Mutating an antibody Fv against a bacterial Hint domain protein

The target was a bacterial Hedgehog/Intein (Hint) domain-containing protein.

Target sequence: MPDPITHYTPDSSSPAGDFFSVTPDDDTDLSIYCRALYIGTTGDLALISVGGTTVTFRNVAAGSILPVRASRVLDTGTTATDIVALW

Starting Fv, with each chain numbered sequentially: VH: QVHLVQSGAEVKKPGASVKVSCKASGYTSTNYLMHWVRQAPGQRLEWMGWILSKSGSTRYSQKFQDRVTITRDTSASTAYMELSSLRSEDTAVYYCALNLLQMTPDDTPIWGQGTMVTVSS VL: DIVMTQSPDSLAVSLGERATINCKSSQNLDEFQLSRYFLAWYQQKPGQPPKLLFYWASKRASGVPDRFSGSGSGTDFTLTISSLQAEDVAVYYCHQDVNLPWTFGGGTKVEIK

Predicted complex (target, then binder):
């Protein structure tokens, strides 16, 4: 069934319409910049923001949803796993 | 080394349906966006919709929503676009285009060769 | 829908001279969620699928010659060919992917004068 909300303009506060699994990778960008990341296991999460800033979130708890817009999830510096982009 | 091969040209009568296939080969990922875009002779490109290959989730342009169905067969690495209730203005070249969900900065979309669909009475 | 308006519809330019193609969006693209391509430029030759030239308005796709440049933000975007070559004869389209439906400009046909 098609999404009935196709004629509204979504903004950054709209609910996520879909998801995909993310493999941390130093060389690849997410092809759709997410609204949030789900983090399945406790660990560090190294990201490049959509603005180009690199930061590492330390000790992110399992089951966390980080409301961040990331362009890349880095392998170097990331120890958390089971990462899902919400978009 | 990924490439997309579309099914061959079709000639249809008004009121019929057409189903165009797009087979992706030369890659290992099953998680990508497949877009469908058409171009009537001498006219602009027109986005019809997409499908996420792994989940099967679709989004359609409102213009085509009542007549288009986009599907896929992940075991065959093939996406399909079906357009029903054809009219003469649906005469166009239909393209599939693929984006991986994680891409290097140098990656570009991969386009199929196009499928000409002619609707004539 | 975000309407993409290109100008001119056609452009005849002597070999080695500058061609300038404009694209205007009906809404400020910077106000939308960032996307993979944001504002893209495609080149299309007869019987061929479109070929990506630029994304993010000014980022060059792999293999695109240095004579091509892209610029702009907000609602106004420009593709420039600094020194037209024979192989640049094509139709050029702008494209936005910041909001559904994703839309293309009407095209600019570039010819040799």
């Amino acid at each position: 069934m098609p999404d009935p909300i196709t004629h509204y303009t979504p903004d950054s506060s709209s609910p996520a319409g879909d998801f995909f699994s993310v493999t941390p990778d130093d060389d690849t960008d997410l092809s759709i910049y997410c609204r949030a990341l789900y983090i399945g296991t406790t660990g560090d999460l190294a990201l490049i923001s959509v603005g180009g800033t690199t930061v590492t979130f330390r000790n992110v708890a399992a089951g966390s949803i980080l409301p961040v817009r990331a362009s890349r999830v880095l392998d170097t510096g990331t120890t958390a796993t089971d990462i899902v982009a919400l978009w | 080394q990924v490439h997309l091969v579309q099914s061959g040209a079709e000639v249809k009568k008004p009121g019929a349906s057409v189903k165009v296939s797009c087979k992706a080969s030369g890659y290992t990922s099953t998680n990508y966006l497949m877009h469908w875009v058409r171009q009537a002779p001498g006219q602009r490109l027109e986005w019809m919709g997409w499908i996420l290959s792994k989940s099967g989730s679709t989004r359609y342009s409102q213009k085509f929503q009542d007549r288009v169905t986009i599907t896929r067969d992940t075991s065959a690495s093939t996406a399909y676009m079906e357009l029903s209730s054809l009219r003469s203005e649906d005469t166009a070249v239909y393209y599939c285009a693929l984006n991986l969900l994680q891409m290097t900065p140098d990656d570009t979309p991969i386009w199929g060769q196009g499928t000409m669909v002619t609707v004539s009475s | 829908d975000i309407v993409m308006t290109q100008s001119p519809d056609s452009l005849a330019v002597s070999l080695g001279e500058r061609a300038t193609i404009n694209c205007k969006s009906s809404q400020n693209l910077d106000e939308f969620q960032l996307s993979r391509y944001f504002l893209a430029w495609y080149q299309q030759k007869p019987g061929q699928p479109p070929k990506l030239l630029f994304y993010w308005a000014s980022k060059r796709a792999s293999g695109v010659p240095d004579r091509f440049s892209g610029s702009g933000s907000g609602t106004d975007f420009t593709l420039t060919i600094s020194s037209l070559q024979a192989e640049d004869v094509a139709v050029y389209y702008c494209h936005q992917d910041v909001n559904l439906p994703w839309t293309f400009g009407g095209g600019t046909k570039v010819e040799i004068k």

All structures and effects on binding described here were computed with a model, and none was measured.

1. We begin in CDR-L1, where light-chain Leu34→Asp was predicted to be deleterious. The leucine had rested against target Tyr33, and with aspartate in its place the complex could not be modelled reliably. A short, charged side chain is costly to shield from water, which probably made it a poor substitute beside an aromatic ring. We kept the starting Fv as the parent sequence.

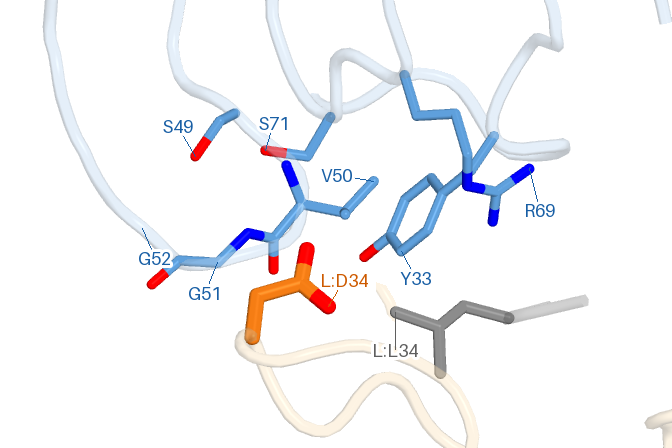
Light-chain Leu34→Asp overlaid on the parent pose near target Tyr33 and Arg69, with the old side chain gray, the new one orange and target residues blue. The close-ups each come from a single predicted structure, whose polar contacts are dashed; only those that persist from model to model count as bonds in the text.

2. The next variant combined heavy-chain Arg59→Tyr/Leu101→Gln with light-chain Phe32→Val/Ser35→Asp, and it was expected to hurt binding. In CDR-H3, Leu101 had lain against target Phe20 and Ile32 while its backbone hydrogen-bonded to target Ser31. Light-chain Phe32 had touched target Thr9, and the other two positions had only grazed the target. No dependable pose emerged for the variant. Putting a polar amide against two hydrophobic residues may have been costly, but we could not assign blame among four mutations. The parent sequence stayed the same.

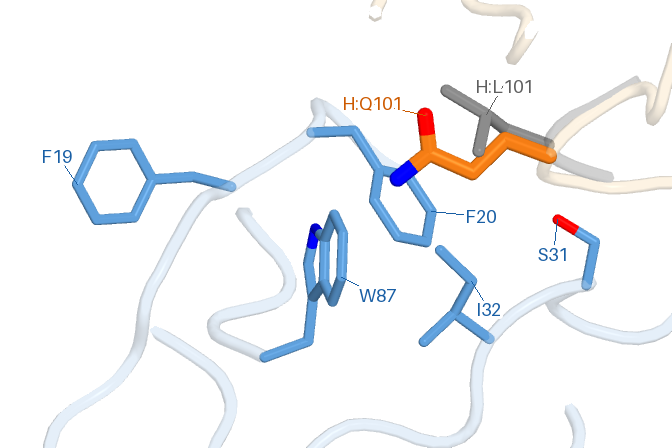
Heavy-chain Leu101→Gln overlaid on the parent pose, with target Phe19, Phe20, Ser31, Ile32 and Trp87.

3. Heavy-chain Leu101→Gly, made on its own, was predicted to diminish binding. Again the model could not place the Fv with confidence. Glycine can in principle make the same backbone hydrogen bonds to target Ser31, but it has no side chain to cover Phe20 and Ile32, and it makes a loop more flexible. The result suggested that the backbone pairing needed a hydrophobic anchor beside it, and leucine was retained.

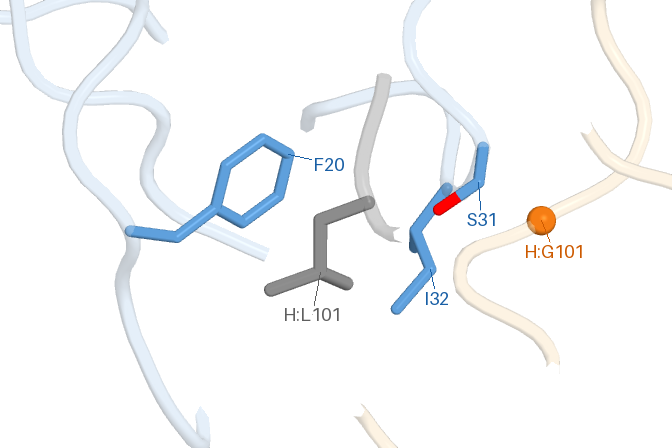
Heavy-chain Leu101→Gly overlaid on the parent pose, beside target Phe20, Ser31 and Ile32.

4. Two residues further along CDR-H3, heavy-chain Met103→His was predicted to be deleterious. Methionine had formed a main-chain hydrogen bond with target Asp29 and leaned on Ser31, whereas the histidine variant had no trustworthy pose. A flexible thioether chain can mold itself to a surface, and the stiffer, more polar imidazole perhaps could not do so while keeping the backbones aligned. This mutation was dropped.

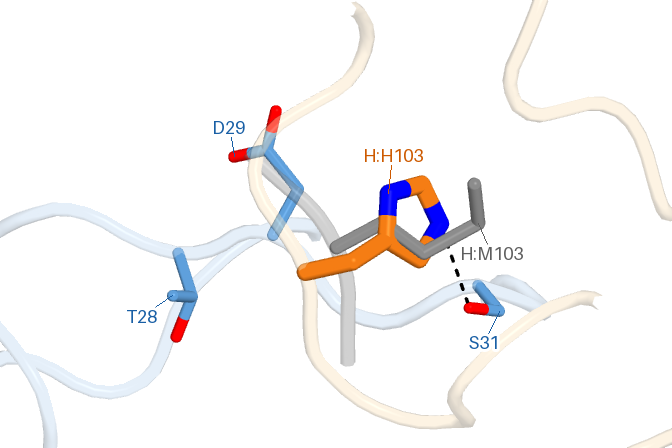
Heavy-chain Met103→His near target Thr28, Asp29 and Ser31.

5. Back in CDR-L1, light-chain Ser35→Met was predicted to boost binding. Serine had only brushed target Tyr33, and methionine made similarly light contact with Ser31 and Ile32. So small a change in direct contact hardly explained the gain. One possibility is that the longer, nonpolar side chain helped seat the surrounding loop against the target. This variant became the parent sequence.

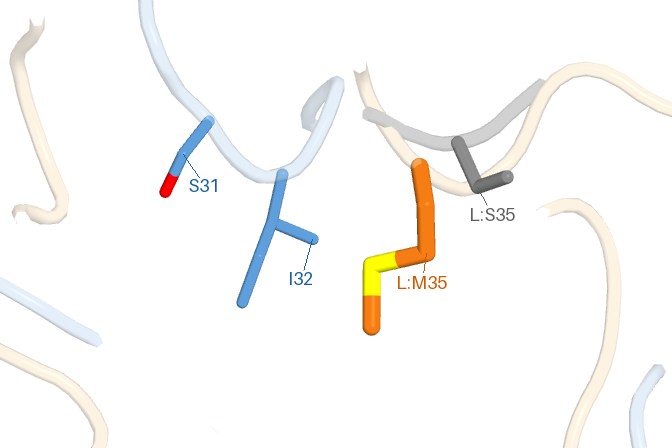
Light-chain Ser35→Met beside target Ser31 and Ile32.

6. We then come to heavy-chain Leu33→Pro together with light-chain Leu34→Gly/Arg36→Ser/Asn99→Ser, a combination expected to hurt binding severely. In the parent sequence, light-chain Arg36 had formed a salt bridge with target Asp29, lain along Ser31 and Tyr33, and paired its backbone with that of Ser31. Light-chain Leu34 had a main-chain hydrogen bond to target Tyr33, and heavy-chain Leu33, in CDR-H1, had contacted target Ile32. Light-chain Asn99, in CDR-L3, had no stable contact.

The variant yielded no reliable pose. Serine cannot replace arginine's charge or reach, and glycine and proline both alter the shapes a backbone prefers. Any of these changes could have contributed, and none of the four was kept.

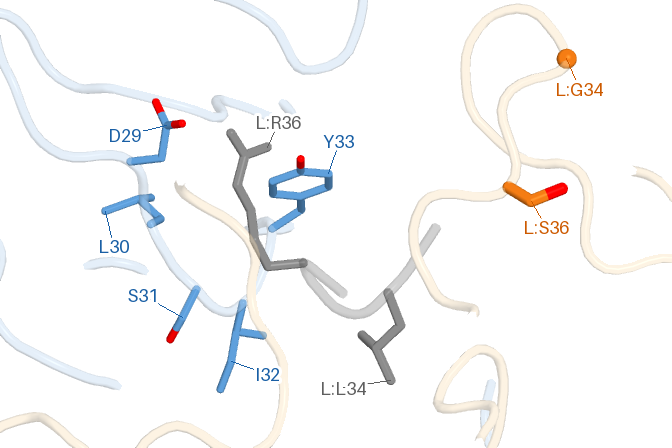
Light-chain Leu34→Gly/Arg36→Ser overlaid on the parent pose, along target Asp29 through Tyr33.

7. Heavy-chain Asn99→Ile with light-chain Phe32→Asn/Gln33→Leu/Trp56→Tyr was predicted to be beneficial. In CDR-L2, tryptophan had scarcely reached target Tyr33, while the new tyrosine hydrogen-bonded to it. Light-chain Leu33 kept the backbone hydrogen bond that glutamine had made to target Arg69 and added packing against Asp11. Heavy-chain Ile99 and light-chain Asn32 grazed target Ser31 and Arg69, respectively, from positions that had no lasting contact in the parent sequence. The new hydrogen bond offered a tempting explanation, but the gain could be credited only to the group. All four mutations were carried forward.

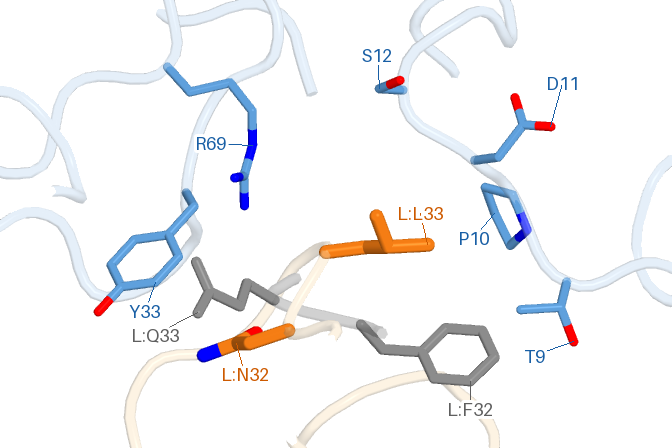
Light-chain Phe32→Asn/Gln33→Leu, with the earlier Fv overlaid on the new pose, near target Thr9 through Ser12, Tyr33 and Arg69.

8. In CDR-H3, heavy-chain Thr104→Pro was predicted to be neutral. Threonine had skimmed target Asp27 and Thr28, and the proline ring sat more firmly on Thr28. Elsewhere, however, light-chain Arg36 lost its main-chain hydrogen bond with target Ser31. The local gain and the more distant loss may have cancelled, and the parent sequence kept its threonine.

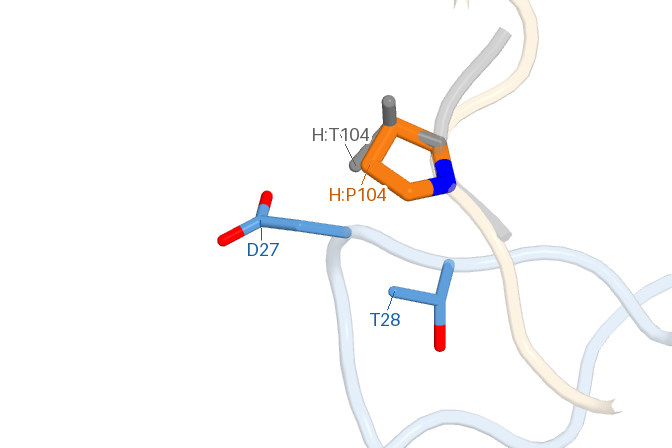
Heavy-chain Thr104→Pro beside target Asp27 and Thr28.

9. For heavy-chain Gln102→Ala, the prediction was a large loss of binding. This CDR-H3 glutamine had done two jobs, packing against target Val22 and Leu30 while hydrogen-bonding to Thr28 and the backbone of Thr23. With alanine, the model found no convincing pose. Glutamine offers a nonpolar stem with a polar tip, which seemed well matched to this mixed site, and a methyl group has neither the reach nor the hydrogen-bonding ability. Because this was a single mutation, it was strong evidence that Gln102 anchored the modelled interface. Glutamine stayed.

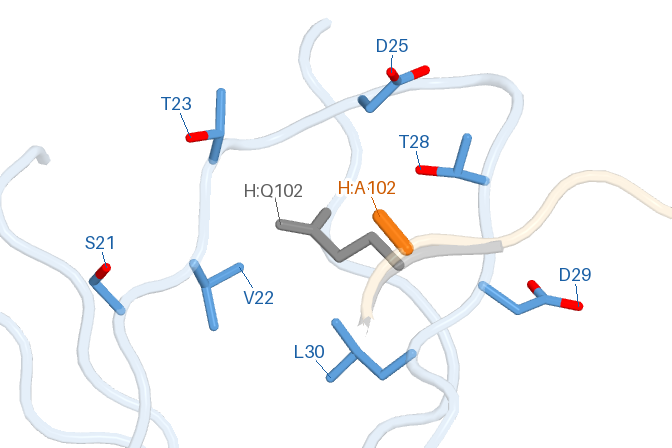
Heavy-chain Gln102→Ala among target Val22, Thr23, Thr28 and Leu30.

10. Next door, heavy-chain Leu101→Tyr was predicted to be strongly deleterious. Tyrosine still contacted target Phe20 and still hydrogen-bonded to Ser31 through its backbone, but it lost leucine's packing on Ile32. Heavy-chain Asn31 and Lys54 also lost their hydrogen bonds to target Ser21. The long, flat ring apparently fitted less well and may have shifted the neighboring loops. Taken with the glycine and glutamine variants, this suggested a site that wanted a medium-sized aliphatic side chain, and the parent sequence was left unchanged.

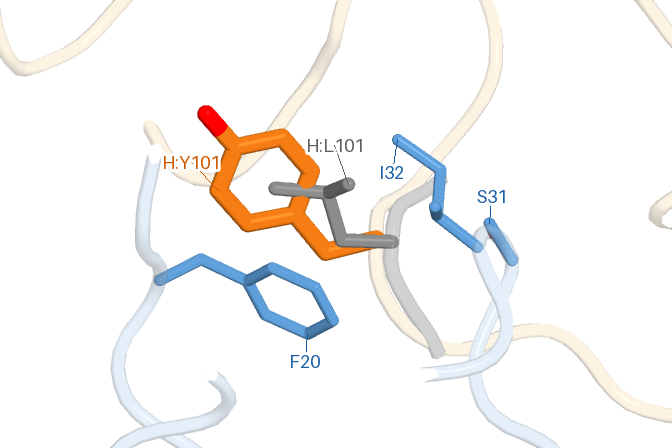
Heavy-chain Leu101→Tyr with target Phe20, Ser31 and Ile32.

11. Light-chain Leu33→Gln, which restored the starting residue, was expected to help. Leucine's contacts with target Asp11 and Arg69 disappeared, and glutamine lay against target Tyr33 instead. Along CDR-L1, Leu34 gained packing on target Ile32, while Arg36 gained contact with Tyr33 and a hydrogen bond to the backbone of Leu30. The loop seemed to have settled more closely onto this stretch of the target.

Notice that light-chain Tyr56 lost its hydrogen bond to target Tyr33, so that bond was not needed for a favorable prediction. Nor was the leucine introduced in variant 7, whose other three mutations fared better without it. We took this variant as the new parent sequence.

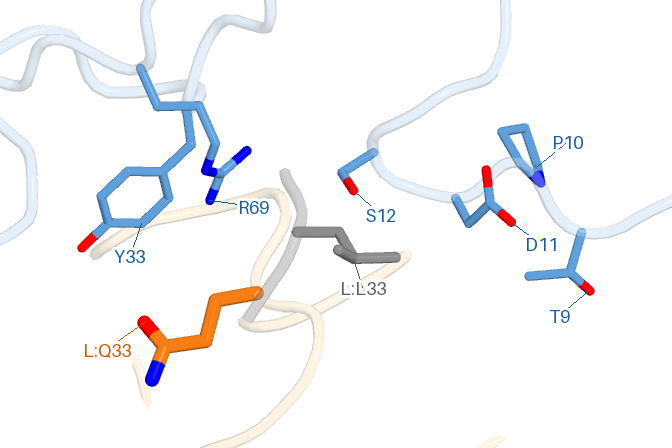
Light-chain Leu33→Gln near target Asp11, Tyr33 and Arg69.

12. Heavy-chain Thr104→Pro was tried again in this background, and here it was predicted to diminish binding. As before, proline turned a glancing contact into packing on target Thr28. This time heavy-chain Gln102 lost its hydrogen bond to Thr28, heavy-chain Met103 came away from target Ser31, and light-chain Gln33 left target Tyr33. In both backgrounds, then, the extra packing came with losses elsewhere, perhaps because proline constrained CDR-H3. Those losses now involved a key anchor, which may explain the different outcome. Threonine was retained.

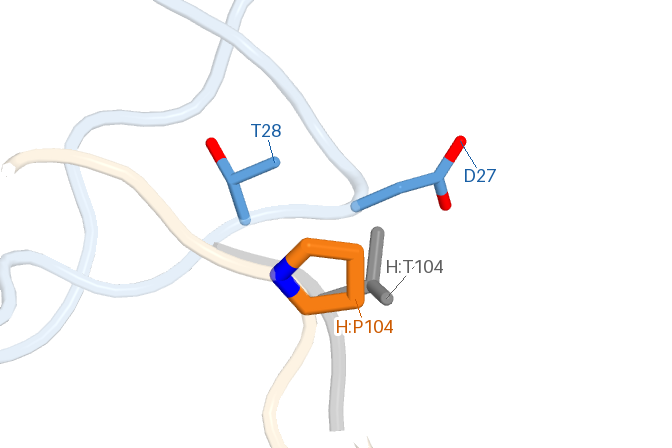
Heavy-chain Thr104→Pro in the updated parent sequence, next to target Asp27 and Thr28.

13. A variant joining heavy-chain Leu52→Ile/Lys54→Asp/Thr104→Pro to light-chain Met35→Ser was expected to hurt binding. In CDR-H2, Lys54 had hydrogen-bonded to target Ser21, and the shorter, oppositely charged aspartate made no persistent contact. Heavy-chain Ile52 and light-chain Ser35 touched the target only lightly, like the residues they replaced. Pro104 again sat on target Thr28, and the same contacts were lost elsewhere as with proline alone. Since proline by itself had been unfavorable, we could not tell what the other mutations contributed. The set was discarded.

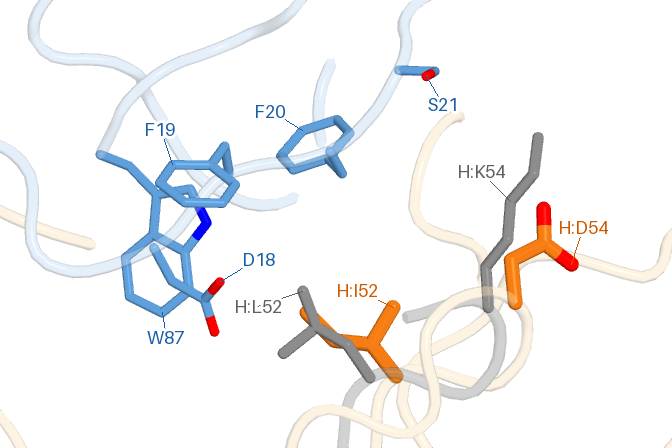
Heavy-chain Leu52→Ile/Lys54→Asp near target Asp18 through Ser21 and Trp87.

14. Toward the end of CDR-H3, heavy-chain Thr108→His was predicted to leave binding essentially unchanged. Neither residue made stable contact with the target, which was probably why a change in size and chemistry was tolerated. The parent sequence remained as it was.

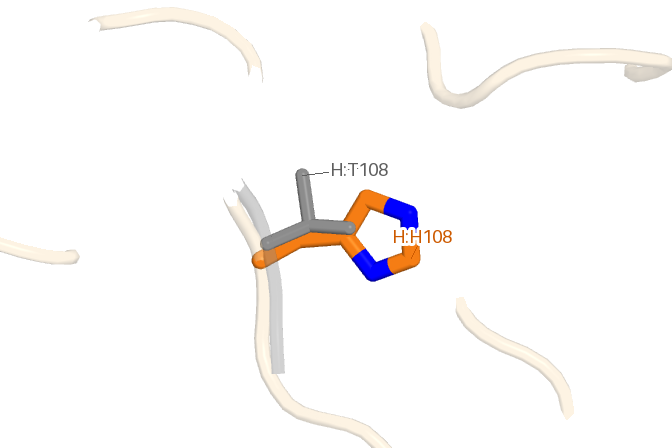
Heavy-chain Thr108→His, with no target residue close enough to be drawn.

15. Light-chain Met35→Ser, now on its own, was predicted to diminish binding sharply. Methionine had only grazed target Ser31 and Tyr33, whereas serine made a hydrogen bond to the backbone of Ser31. Heavy-chain Leu52 also gained packing on target Asp18, and light-chain Gln33 gained a backbone hydrogen bond to Arg69. Against these gains, light-chain Leu34 lost its packing on target Ile32 and Trp87, and heavy-chain Arg59 also left Trp87.

The new polar contacts apparently could not make up for the lost packing. As in variant 5, methionine seemed to matter through the placement of its neighbors, and it was kept. The penalty was larger than in variant 13, which included this mutation, so the effects did not simply add up.

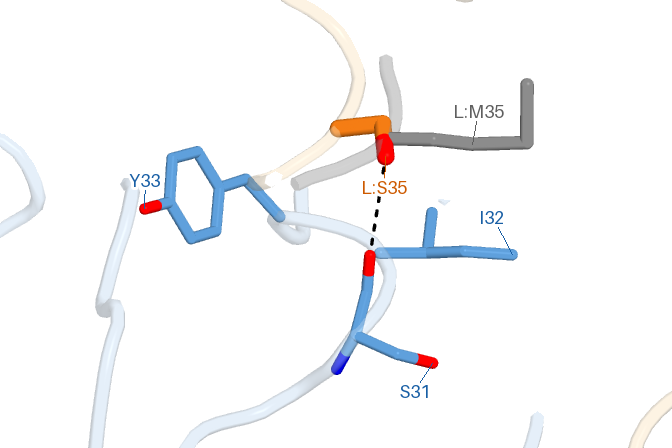
Light-chain Met35→Ser beside target Ser31, Ile32 and Tyr33.

The best design overall was variant 11, which differed from the start by heavy-chain Asn99→Ile and light-chain Phe32→Asn/Ser35→Met/Trp56→Tyr. It was predicted to bind far better than the starting Fv, although confidence in its modelled interface was only moderate.

Final Fv: VH: QVHLVQSGAEVKKPGASVKVSCKASGYTSTNYLMHWVRQAPGQRLEWMGWILSKSGSTRYSQKFQDRVTITRDTSASTAYMELSSLRSEDTAVYYCALILLQMTPDDTPIWGQGTMVTVSS VL: DIVMTQSPDSLAVSLGERATINCKSSQNLDENQLMRYFLAWYQQKPGQPPKLLFYYASKRASGVPDRFSGSGSGTDFTLTISSLQAEDVAVYYCHQDVNLPWTFGGGTKVEIK

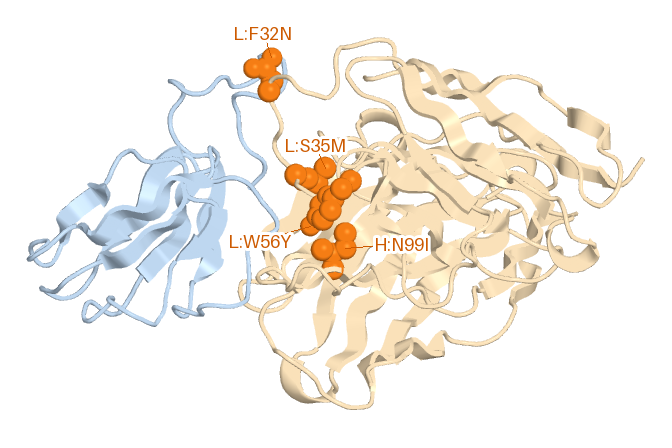
The whole final complex, with the target pale blue, the Fv pale orange and the side chains that differ from the start shown as orange spheres.

So what did this target want? The predictions favored a binder that held the loop from target Asp29 to Tyr33 with both CDR-H3 and CDR-L1, combining backbone hydrogen bonds with close packing. In the heavy chain, that meant an aliphatic Leu101 over target Phe20 and Ile32, a flexible Met103 against Ser31, and Gln102 covering Val22 and Leu30 while hydrogen-bonding to Thr23 and Thr28. In the light chain, they favored a hydrophobic Leu34 at target Ile32 and Trp87, methionine over serine at position 35, and glutamine over leucine at position 33.

Other modelled contacts were never tested singly. Light-chain Arg36 supplied a positive charge for target Asp29. Heavy-chain Leu33, Trp50 and Arg59 helped cover target Ile32 and Trp87, while heavy-chain Asn31, Lys54 and Ser57 provided hydrogen bonds to Ser21 or Asp18.

The predictions argued against removing the side chain at heavy-chain 101 or enlarging it to tyrosine, trimming heavy-chain Gln102, placing histidine at heavy-chain 103, and putting an acid at light-chain 34. Proline at heavy-chain 104 was neutral at best. Above all, they favored keeping the central anchors and the packing around target Ile32 and Trp87 over gaining a new contact at their expense.